# Tuning a nanobody against a DUF3813 protein

Our target was a DUF3813 domain-containing protein from Radiobacillus.

Target sequence: MSKAFEALESARKAVENAQGNPFLYTEAQSELKQAEDLILQAQQQVNPGPELYRAQDLLRLLQETQQNL

Starting nanobody, numbered sequentially along the chain: QVQLVESGGGSVQAGGSLRLSCAASGTDGSLNYVGWFRQAPGKEREGVAALKVRDGSTYYADSVKGRFTVSLDNAKNTVYLQMNSLKPEDTALYYCAAVYIYRLSDGSRVLEDYWGQGTQVTVSA

This is the structural model for those sequences.
Amino acid sequence: MSKAFEALESARKAVENAQGNPFLYTEAQSELKQAEDLILQAQQQVNPGPELYRAQDLLRLLQETQQNL
Amino acid sequence: QVQLVESGGGSVQAGGSLRLSCAASGTDGSLNYVGWFRQAPGKEREGVAALKVRDGSTYYADSVKGRFTVSLDNAKNTVYLQMNSLKPEDTALYYCAAVYIYRLSDGSRVLEDYWGQGTQVTVSA
Repeated sequence: MSKAFEALESARKAVENAQGNPFLYTEAQSELKQAEDLILQAQQQVNPGPELYRAQDLLRLLQETQQNL
Repeated sequence: QVQLVESGGGSVQAGGSLRLSCAASGTDGSLNYVGWFRQAPGKEREGVAALKVRDGSTYYADSVKGRFTVSLDNAKNTVYLQMNSLKPEDTALYYCAAVYIYRLSDGSRVLEDYWGQGTQVTVSA
């Protein structure tokens, strides 16, 4: 889970940067995909922590933000 | 499987024009974003032009503003980069990137990005 939250923070920064520079849109997409993959891996663990829902909610929020840029 | 194929590159004298094409196939998603990028040997990749499909806005690097125009033909699923008044500094590998939105059966949306292989543009003094 900590790797997933680190990737979410990196993705948040990348989405923020893309708001000011459209050439960074694809980098923001790449960071969001990386976070999504890590959340999926955590979802598949034997005992995923209670933080999974929070990580999924943050991912959804950032994906929606990206779509509206 | 989605494919982006660039074409229209080549060699031209300074002051000349070229039109690059980026044709997409194998997708039924909705195009959300297109960017044109270039990379010259020994230099970092740089953005050249971008099109946000949602509102039609365009954005250009200062070095090409007024000379290059990005446009979209939705019917052909093809994006163009019209390059006028070319300079030797424009010599680079040019490639496109596109981001598509797909609607899932539960009503959610996902974004997928795709990159072309690139087409070479060479401008002689």

Every structure and binding effect here was predicted by computer, and none was measured at the bench.

## 1. L104->R/L111->T

Let's begin in the nanobody's CDR3, where L104->R/L111->T made a variant more likely to bind, by the model. L104 had made no lasting contact, whereas arginine formed a salt bridge with the target's E36. T111 kept leucine's backbone hydrogen bond to target Q29 and added another bond to that residue. It still touched target Q67, though no longer Q66, and the nanobody's R109 gained a hydrogen bond to Q67.

Both mutations suited a polar surface, but arriving together, they shared the credit. This variant became the current lead.

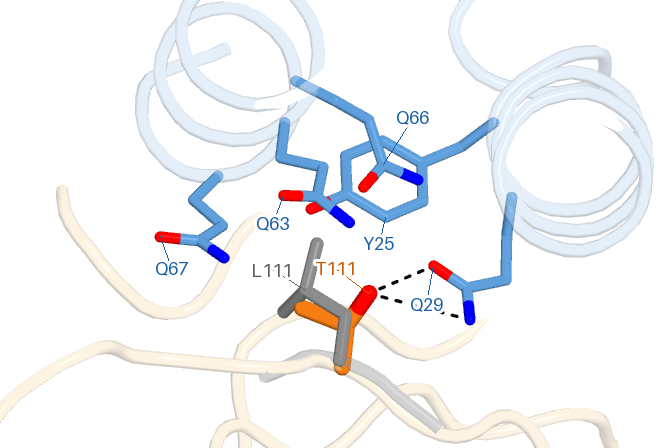
L111->T near target Y25, Q29, Q66 and Q67, with the old side chain in gray, the new one in orange and target residues in blue. Here and below, any dashes link polar atoms that lie close in one sampled model; the discussion ignores those that don't recur across predictions.

## 2. K52->N/E112->I

With K52->N/E112->I, the modelled likelihood of binding fell far below the current lead's. K52, in CDR2, had rested against the target's last residue, L69, and E112, in CDR3, had formed a salt bridge with target K33. The variant could not be placed reliably, so its contacts were unknown. Isoleucine cannot pair with a charge and asparagine lacks lysine's reach, so either might have hurt. Both were discarded.

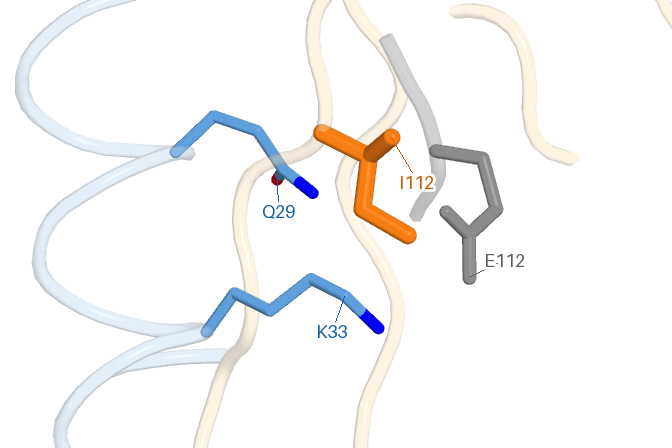
E112->I near target Q29 and K33, with the variant laid onto the earlier design's pose.

## 3. R54->Y

R54->Y, in CDR2, left the nanobody less likely to bind, by the model. Arginine had lain against the target's N68 and hydrogen-bonded to its backbone. With tyrosine, the binding position became uncertain. Perhaps a stiff ring could not follow a flexible, charged side chain to the end of that helix. R54 stayed.

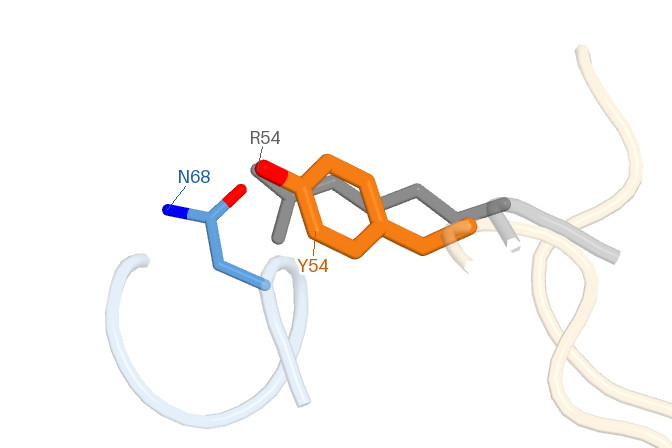
R54->Y beside target N68.

## 4. V99->L

Next came V99->L in CDR3, which the model judged far more likely to bind. Valine had touched the target's Y25, and leucine reached both Y25 and Q29. Around it, the nanobody's F37, K52 and T111 gained contact with target T26, Y25 and Q29, respectively.

Notice that hydrogen bonds were lost along the way: nanobody N32 to target Y25, R109 to Q67, and the extra one from T111 to Q29. A snugger fit against the helix apparently outweighed them. The current lead now carried L99, R104 and T111.

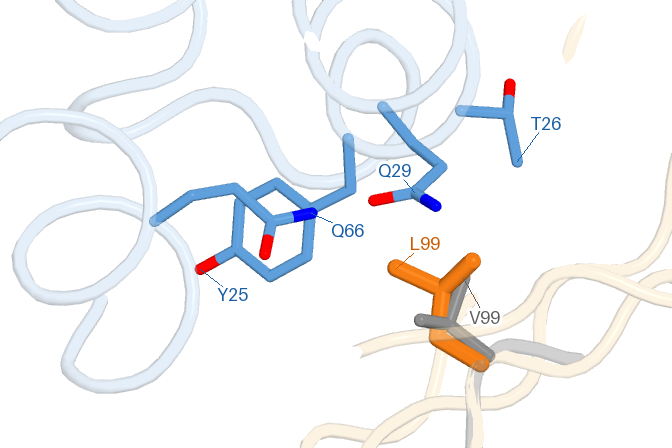
V99->L among target Y25, T26, Q29 and Q66.

## 5. Y59->W/R109->S

Binding became far less likely, by the model, with Y59->W/R109->S. In the current lead, Y59 of CDR2 covered the target's N21, P22 and F23, while R109 of CDR3 made a backbone hydrogen bond with target Q67. No dependable arrangement emerged for the variant. Tryptophan may have been too bulky, or serine may have changed how CDR3 sat. Neither was kept.

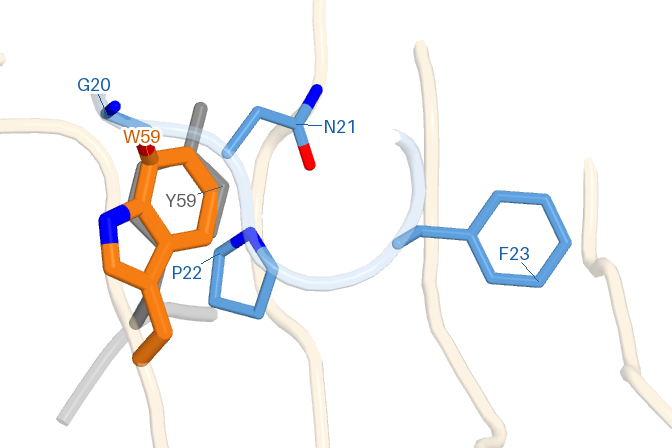
Y59->W near target G20, N21, P22 and F23.

## 6. D55->R/D113->A

The pair D55->R/D113->A was about as likely to bind as the current lead, by the model. D55, in CDR2, had no regular partner, but arginine leaned on the target's L69 and hydrogen-bonded to the backbones of N68 and L69. In CDR3, alanine only grazed target Q29, where D113 had rested.

The nanobody's N32 also gained a bond to the target's Q67 backbone, but R54 let go of target N68 and F37 left T26. Gains and losses seemed to cancel, and the lead stood.

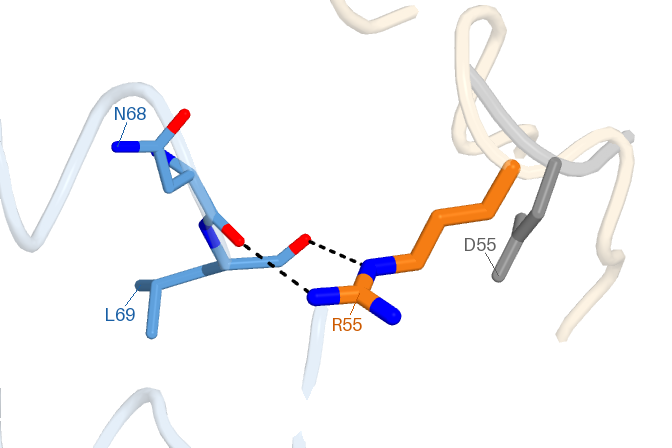
D55->R beside target N68 and L69.

## 7. Y59->F/R109->L

Y59->F/R109->L gave a variant that the model rated far less likely to bind. Of tyrosine's partners on the target, phenylalanine kept P22 and lost N21 and F23. L109 settled against target Q66, giving up the backbone bond with Q67. The salt bridge from nanobody E112 to target K33 also disappeared, although neither residue had changed. With losses in both loops, no single mutation could be blamed, and the pair was dropped.

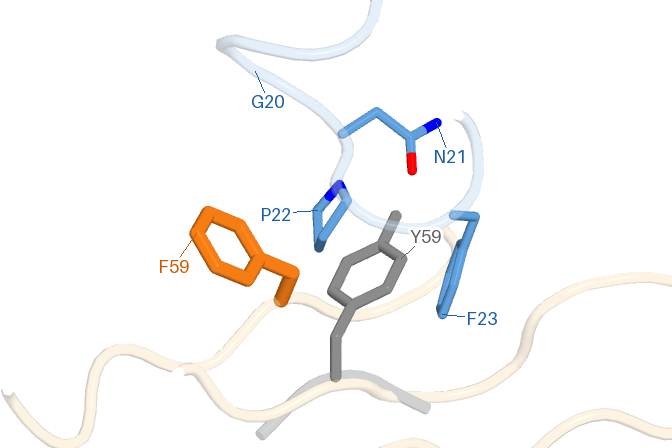
Y59->F near target G20, N21, P22 and F23.

## 8. Y33->M/L99->T

By the model, Y33->M/L99->T made binding far less likely. Y33, in CDR1, had nestled against the target's P22 and Y25 and hydrogen-bonded to the P22 backbone, while L99 had spanned Y25 and Q29. The variant's placement was too uncertain to read. Methionine has neither ring nor hydroxyl, and threonine is shorter and more polar than leucine, so both plausibly weakened the grip around Y25. The lead was unchanged.

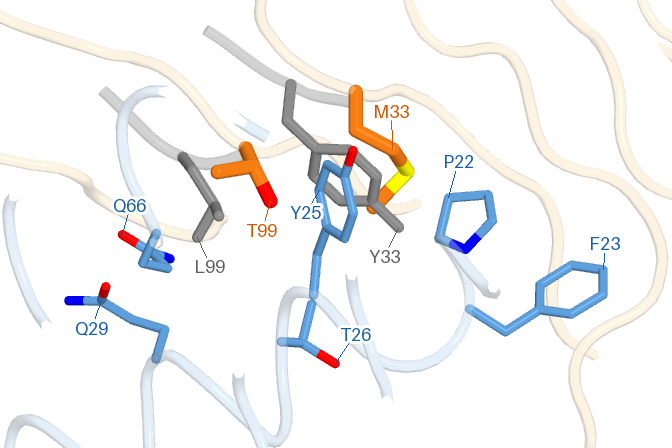
Y33->M/L99->T near target P22, F23, Y25, T26 and Q29.

## 9. D55->R

Now take D55->R alone, which left the modelled likelihood of binding about the same. Where aspartate had been idle, arginine again touched the target's L69 and bonded to the N68 and L69 backbones. Again the nanobody's N32 reached the target's Q67 backbone, and R54 lost N68.

It looked as though one arginine had simply taken over its neighbour's job. The matching outcome in variant 6 also suggested that D113->A had mattered little there. D55 stayed.

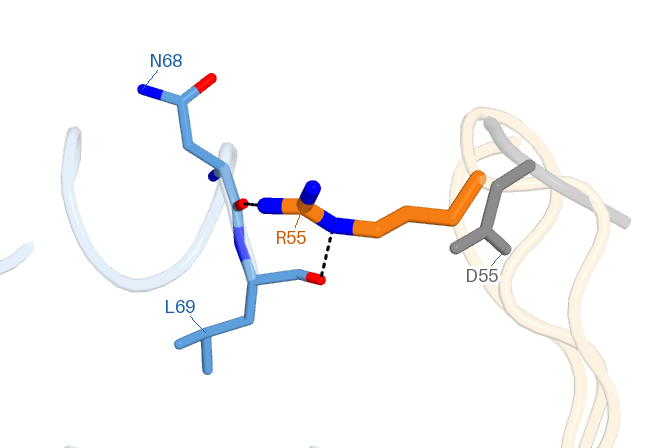
D55->R beside target N68 and L69.

## 10. K52->Q/E112->G

The model put K52->Q/E112->G far below the current lead in likelihood of binding. Glutamine preserved lysine's contact with the target's Y25 and added hydrogen bonds to Y25 and the L69 backbone. Glycine lost the salt bridge to target K33, which the nanobody's D113 picked up. Meanwhile, nanobody F37 and R54 no longer rested against target T26 and N68.

The new bonds evidently did not compensate. Glycine may have loosened CDR3, though the contacts alone did not explain so large a fall. Both mutations were set aside.

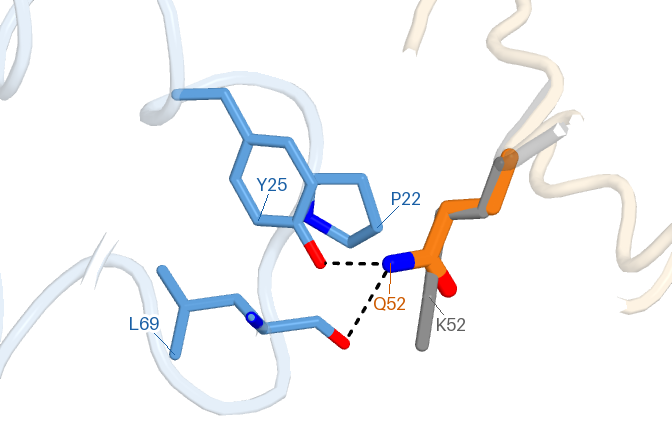
K52->Q near target P22, Y25 and L69.

## 11. K52->I/Y59->F

For K52->I/Y59->F, both in CDR2, the modelled chance of binding was essentially unchanged. Isoleucine touched the target's P22 as well as Y25, lysine's partner, so a charge at position 52 seemed dispensable here. F59 again kept P22 while losing target N21 and F23.

Think back to variant 7. This result cast suspicion on R109->L, although I52 could have been making up for F59. The current lead remained.

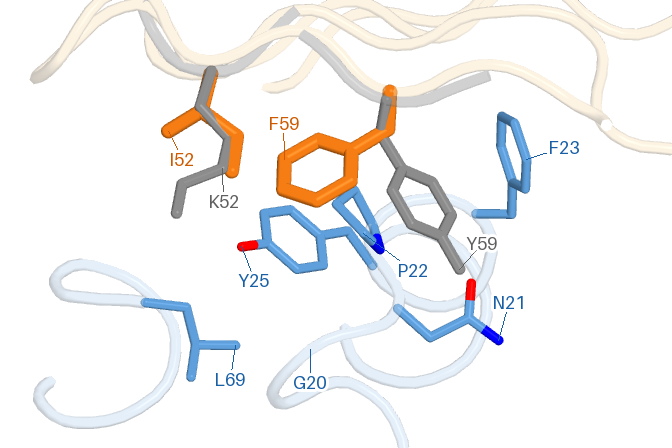
K52->I/Y59->F near target N21, P22, F23, Y25 and L69.

## 12. R109->K

R109->K was neither more nor less likely to bind, by the model. The backbone hydrogen bond with target Q67 gave way to a glancing contact, and the nanobody's F37 lost target T26. That bond therefore seemed expendable. Since lysine was tolerated while the pairs containing serine or leucine fared badly, a long, positive side chain may have been what counted. R109 was retained.

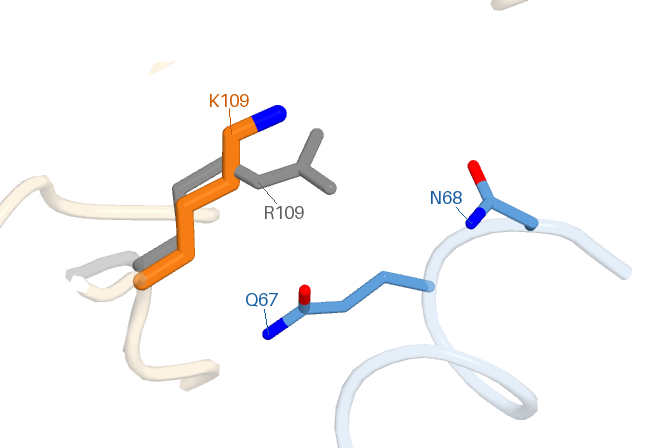
R109->K beside target Q67 and N68.

## 13. T111->S/E112->A

Trimming CDR3 with T111->S/E112->A made binding less likely, by the model. Serine kept the backbone hydrogen bond to target Q29, but lost threonine's close fit against Q29 and its hydrogen bond to Q67. Alanine merely brushed Q29 and could not pair with target K33. The nanobody's F37 also left target T26. Either shortened side chain could have caused the decline, and neither went forward.

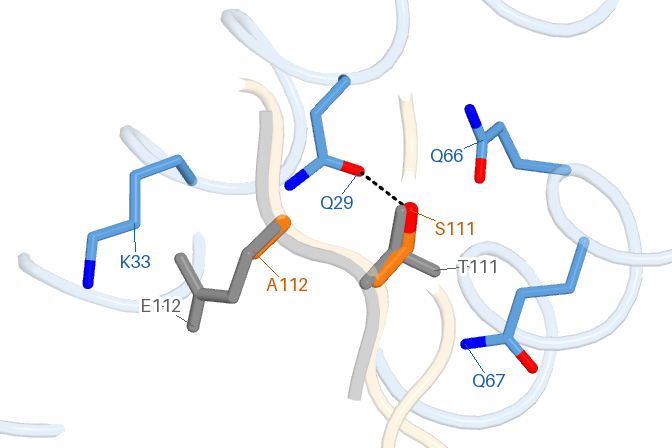
T111->S/E112->A near target Q29, K33, Q66 and Q67.

## 14. N32->F

In CDR1, N32->F lowered the modelled likelihood of binding. Asparagine had only skimmed the target's Q67. Phenylalanine lay against target Y25, which sounds attractive, but the nanobody's L99 lost its contact with Q29. The ring may have crowded a patch that L99 already filled well. N32 stayed.

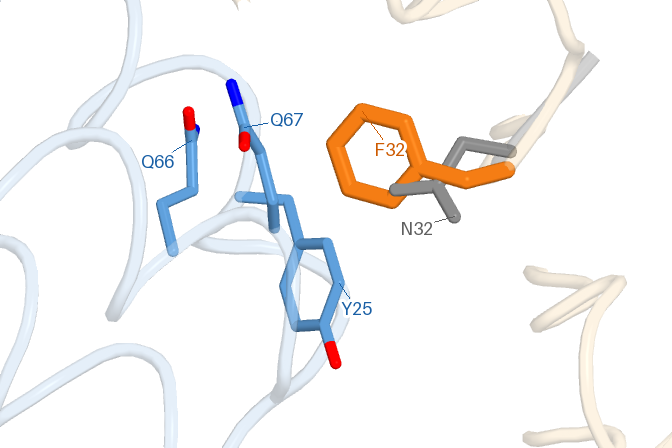
N32->F near target Y25, Q66 and Q67.

## 15. A50->S/L99->I

The chemically modest pair A50->S/L99->I was far less likely to bind, by the model. A50, in CDR2, had sat against the target's F23, and L99 against Y25 and Q29. The model found no convincing placement for the variant. Serine might have put a hydroxyl against a greasy ring, while isoleucine, branching near the backbone like valine, might have missed leucine's fit. The two effects could not be separated, and the lead held.

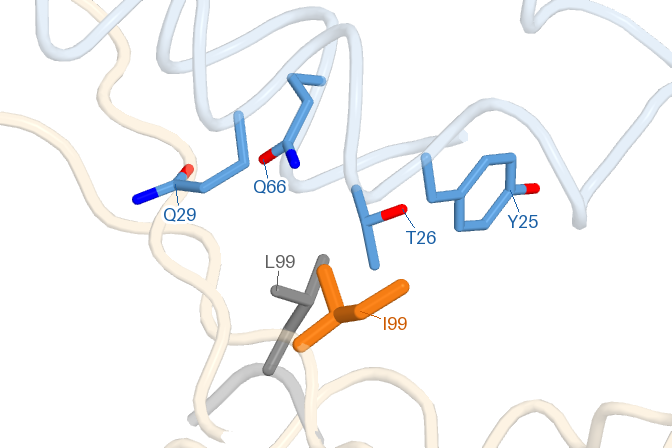
L99->I near target Y25, T26, Q29 and Q66, with the variant laid onto the earlier design's pose.

## 16. S108->Y

S108->Y, in CDR3, made no real difference to how likely binding was, by the model. Serine had scarcely reached the target's R60, whereas tyrosine lay against it and formed a hydrogen bond. However, the nanobody's R104 lost its salt bridge with target E36, and R54 no longer rested against N68. This looked like an even trade, and it was not adopted.

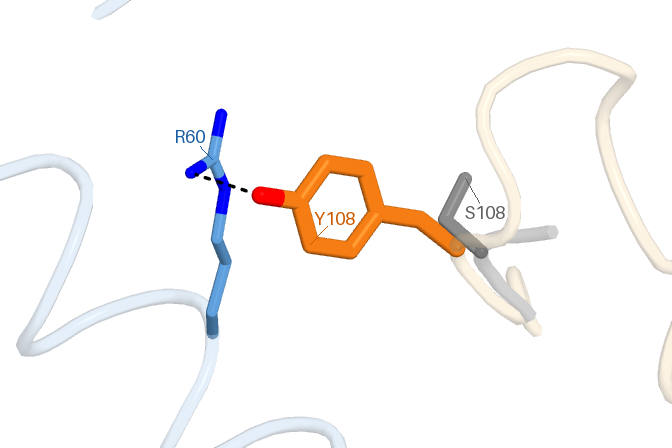
S108->Y beside target R60.

## 17. T111->L

Restoring the original residue with T111->L made the nanobody less likely to bind, by the model. Leucine kept the backbone bond to target Q29 and touched Q66 and Q67, but lost threonine's fit against Q29 and its hydrogen bond to Q67. The nanobody's L99 and I101 lost target Y25 and Q67, R54 lost its bond to the N68 backbone, and R104 approached the like-charged target R60.

Here threonine's value was isolated, and it stayed. The larger leucine probably nudged the loop out of position.

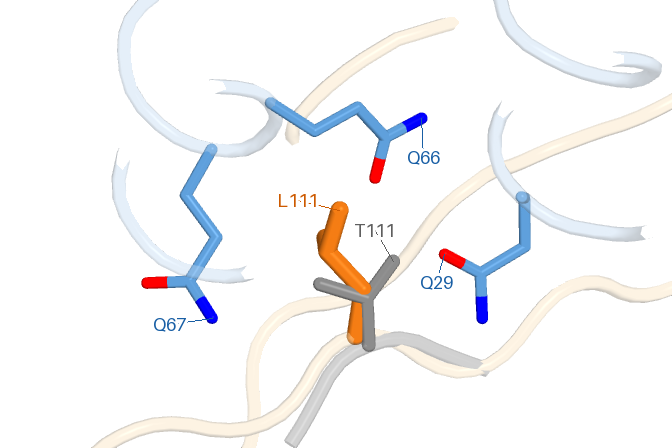
T111->L near target Q29, Q66 and Q67.

## 18. L99->N

With L99->N, the model considered binding far less likely. Leucine had fitted against the target's Y25 and Q29, whereas the asparagine variant could not be positioned with any certainty. The two side chains branch alike, so the likely problem was a polar amide where a hydrophobic tip was needed. L99 remained.

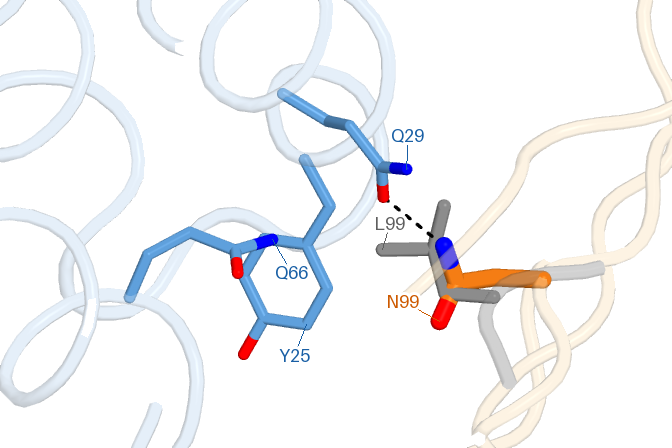
L99->N near target Y25, Q29 and Q66.

## What this target wants from a binder

The best design overall was variant 4, carrying V99->L/L104->R/L111->T. By the model, it was far more likely to bind than the starting nanobody, and its interface was predicted with confidence.

Final sequence: QVQLVESGGGSVQAGGSLRLSCAASGTDGSLNYVGWFRQAPGKEREGVAALKVRDGSTYYADSVKGRFTVSLDNAKNTVYLQMNSLKPEDTALYYCAALYIYRRSDGSRVTEDYWGQGTQVTVSA

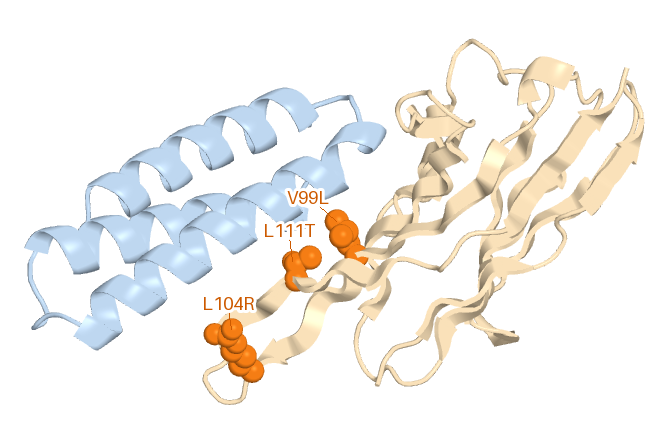
The whole final complex, with the target in pale blue, the nanobody in pale orange and side chains that differ from the start as orange spheres.

So what did the predictions favor? First came a close, largely hydrophobic fit along the target's helix from P22 to Q29. The clearest preference was for leucine at nanobody position 99, against target Y25 and Q29. Nearby, the aromatic Y33 and Y59 covered target P22, the small A50 and A61 met F23, and the framework's F37 and W115 met T26, though none of these was tested alone.

Around that patch, the predictions favored well-matched polar residues: threonine at nanobody position 111 for target Q29 and Q67, and arginine at 54 for N68. The nanobody's E112 and R104 paired with target K33 and E36. Every variant lacking E112 did worse, but each carried a second mutation, and R104's own contribution was never isolated. Position 109 accepted arginine or lysine.

The predictions argued against a polar residue at nanobody position 99, phenylalanine at 32, tyrosine at 54 and leucine at 111. Extra contacts from positions 55 and 108 brought no predicted gain, and existing ones were lost as they formed. Above all, the model favored additions that left the fit around the target's Y25 and Q29 intact.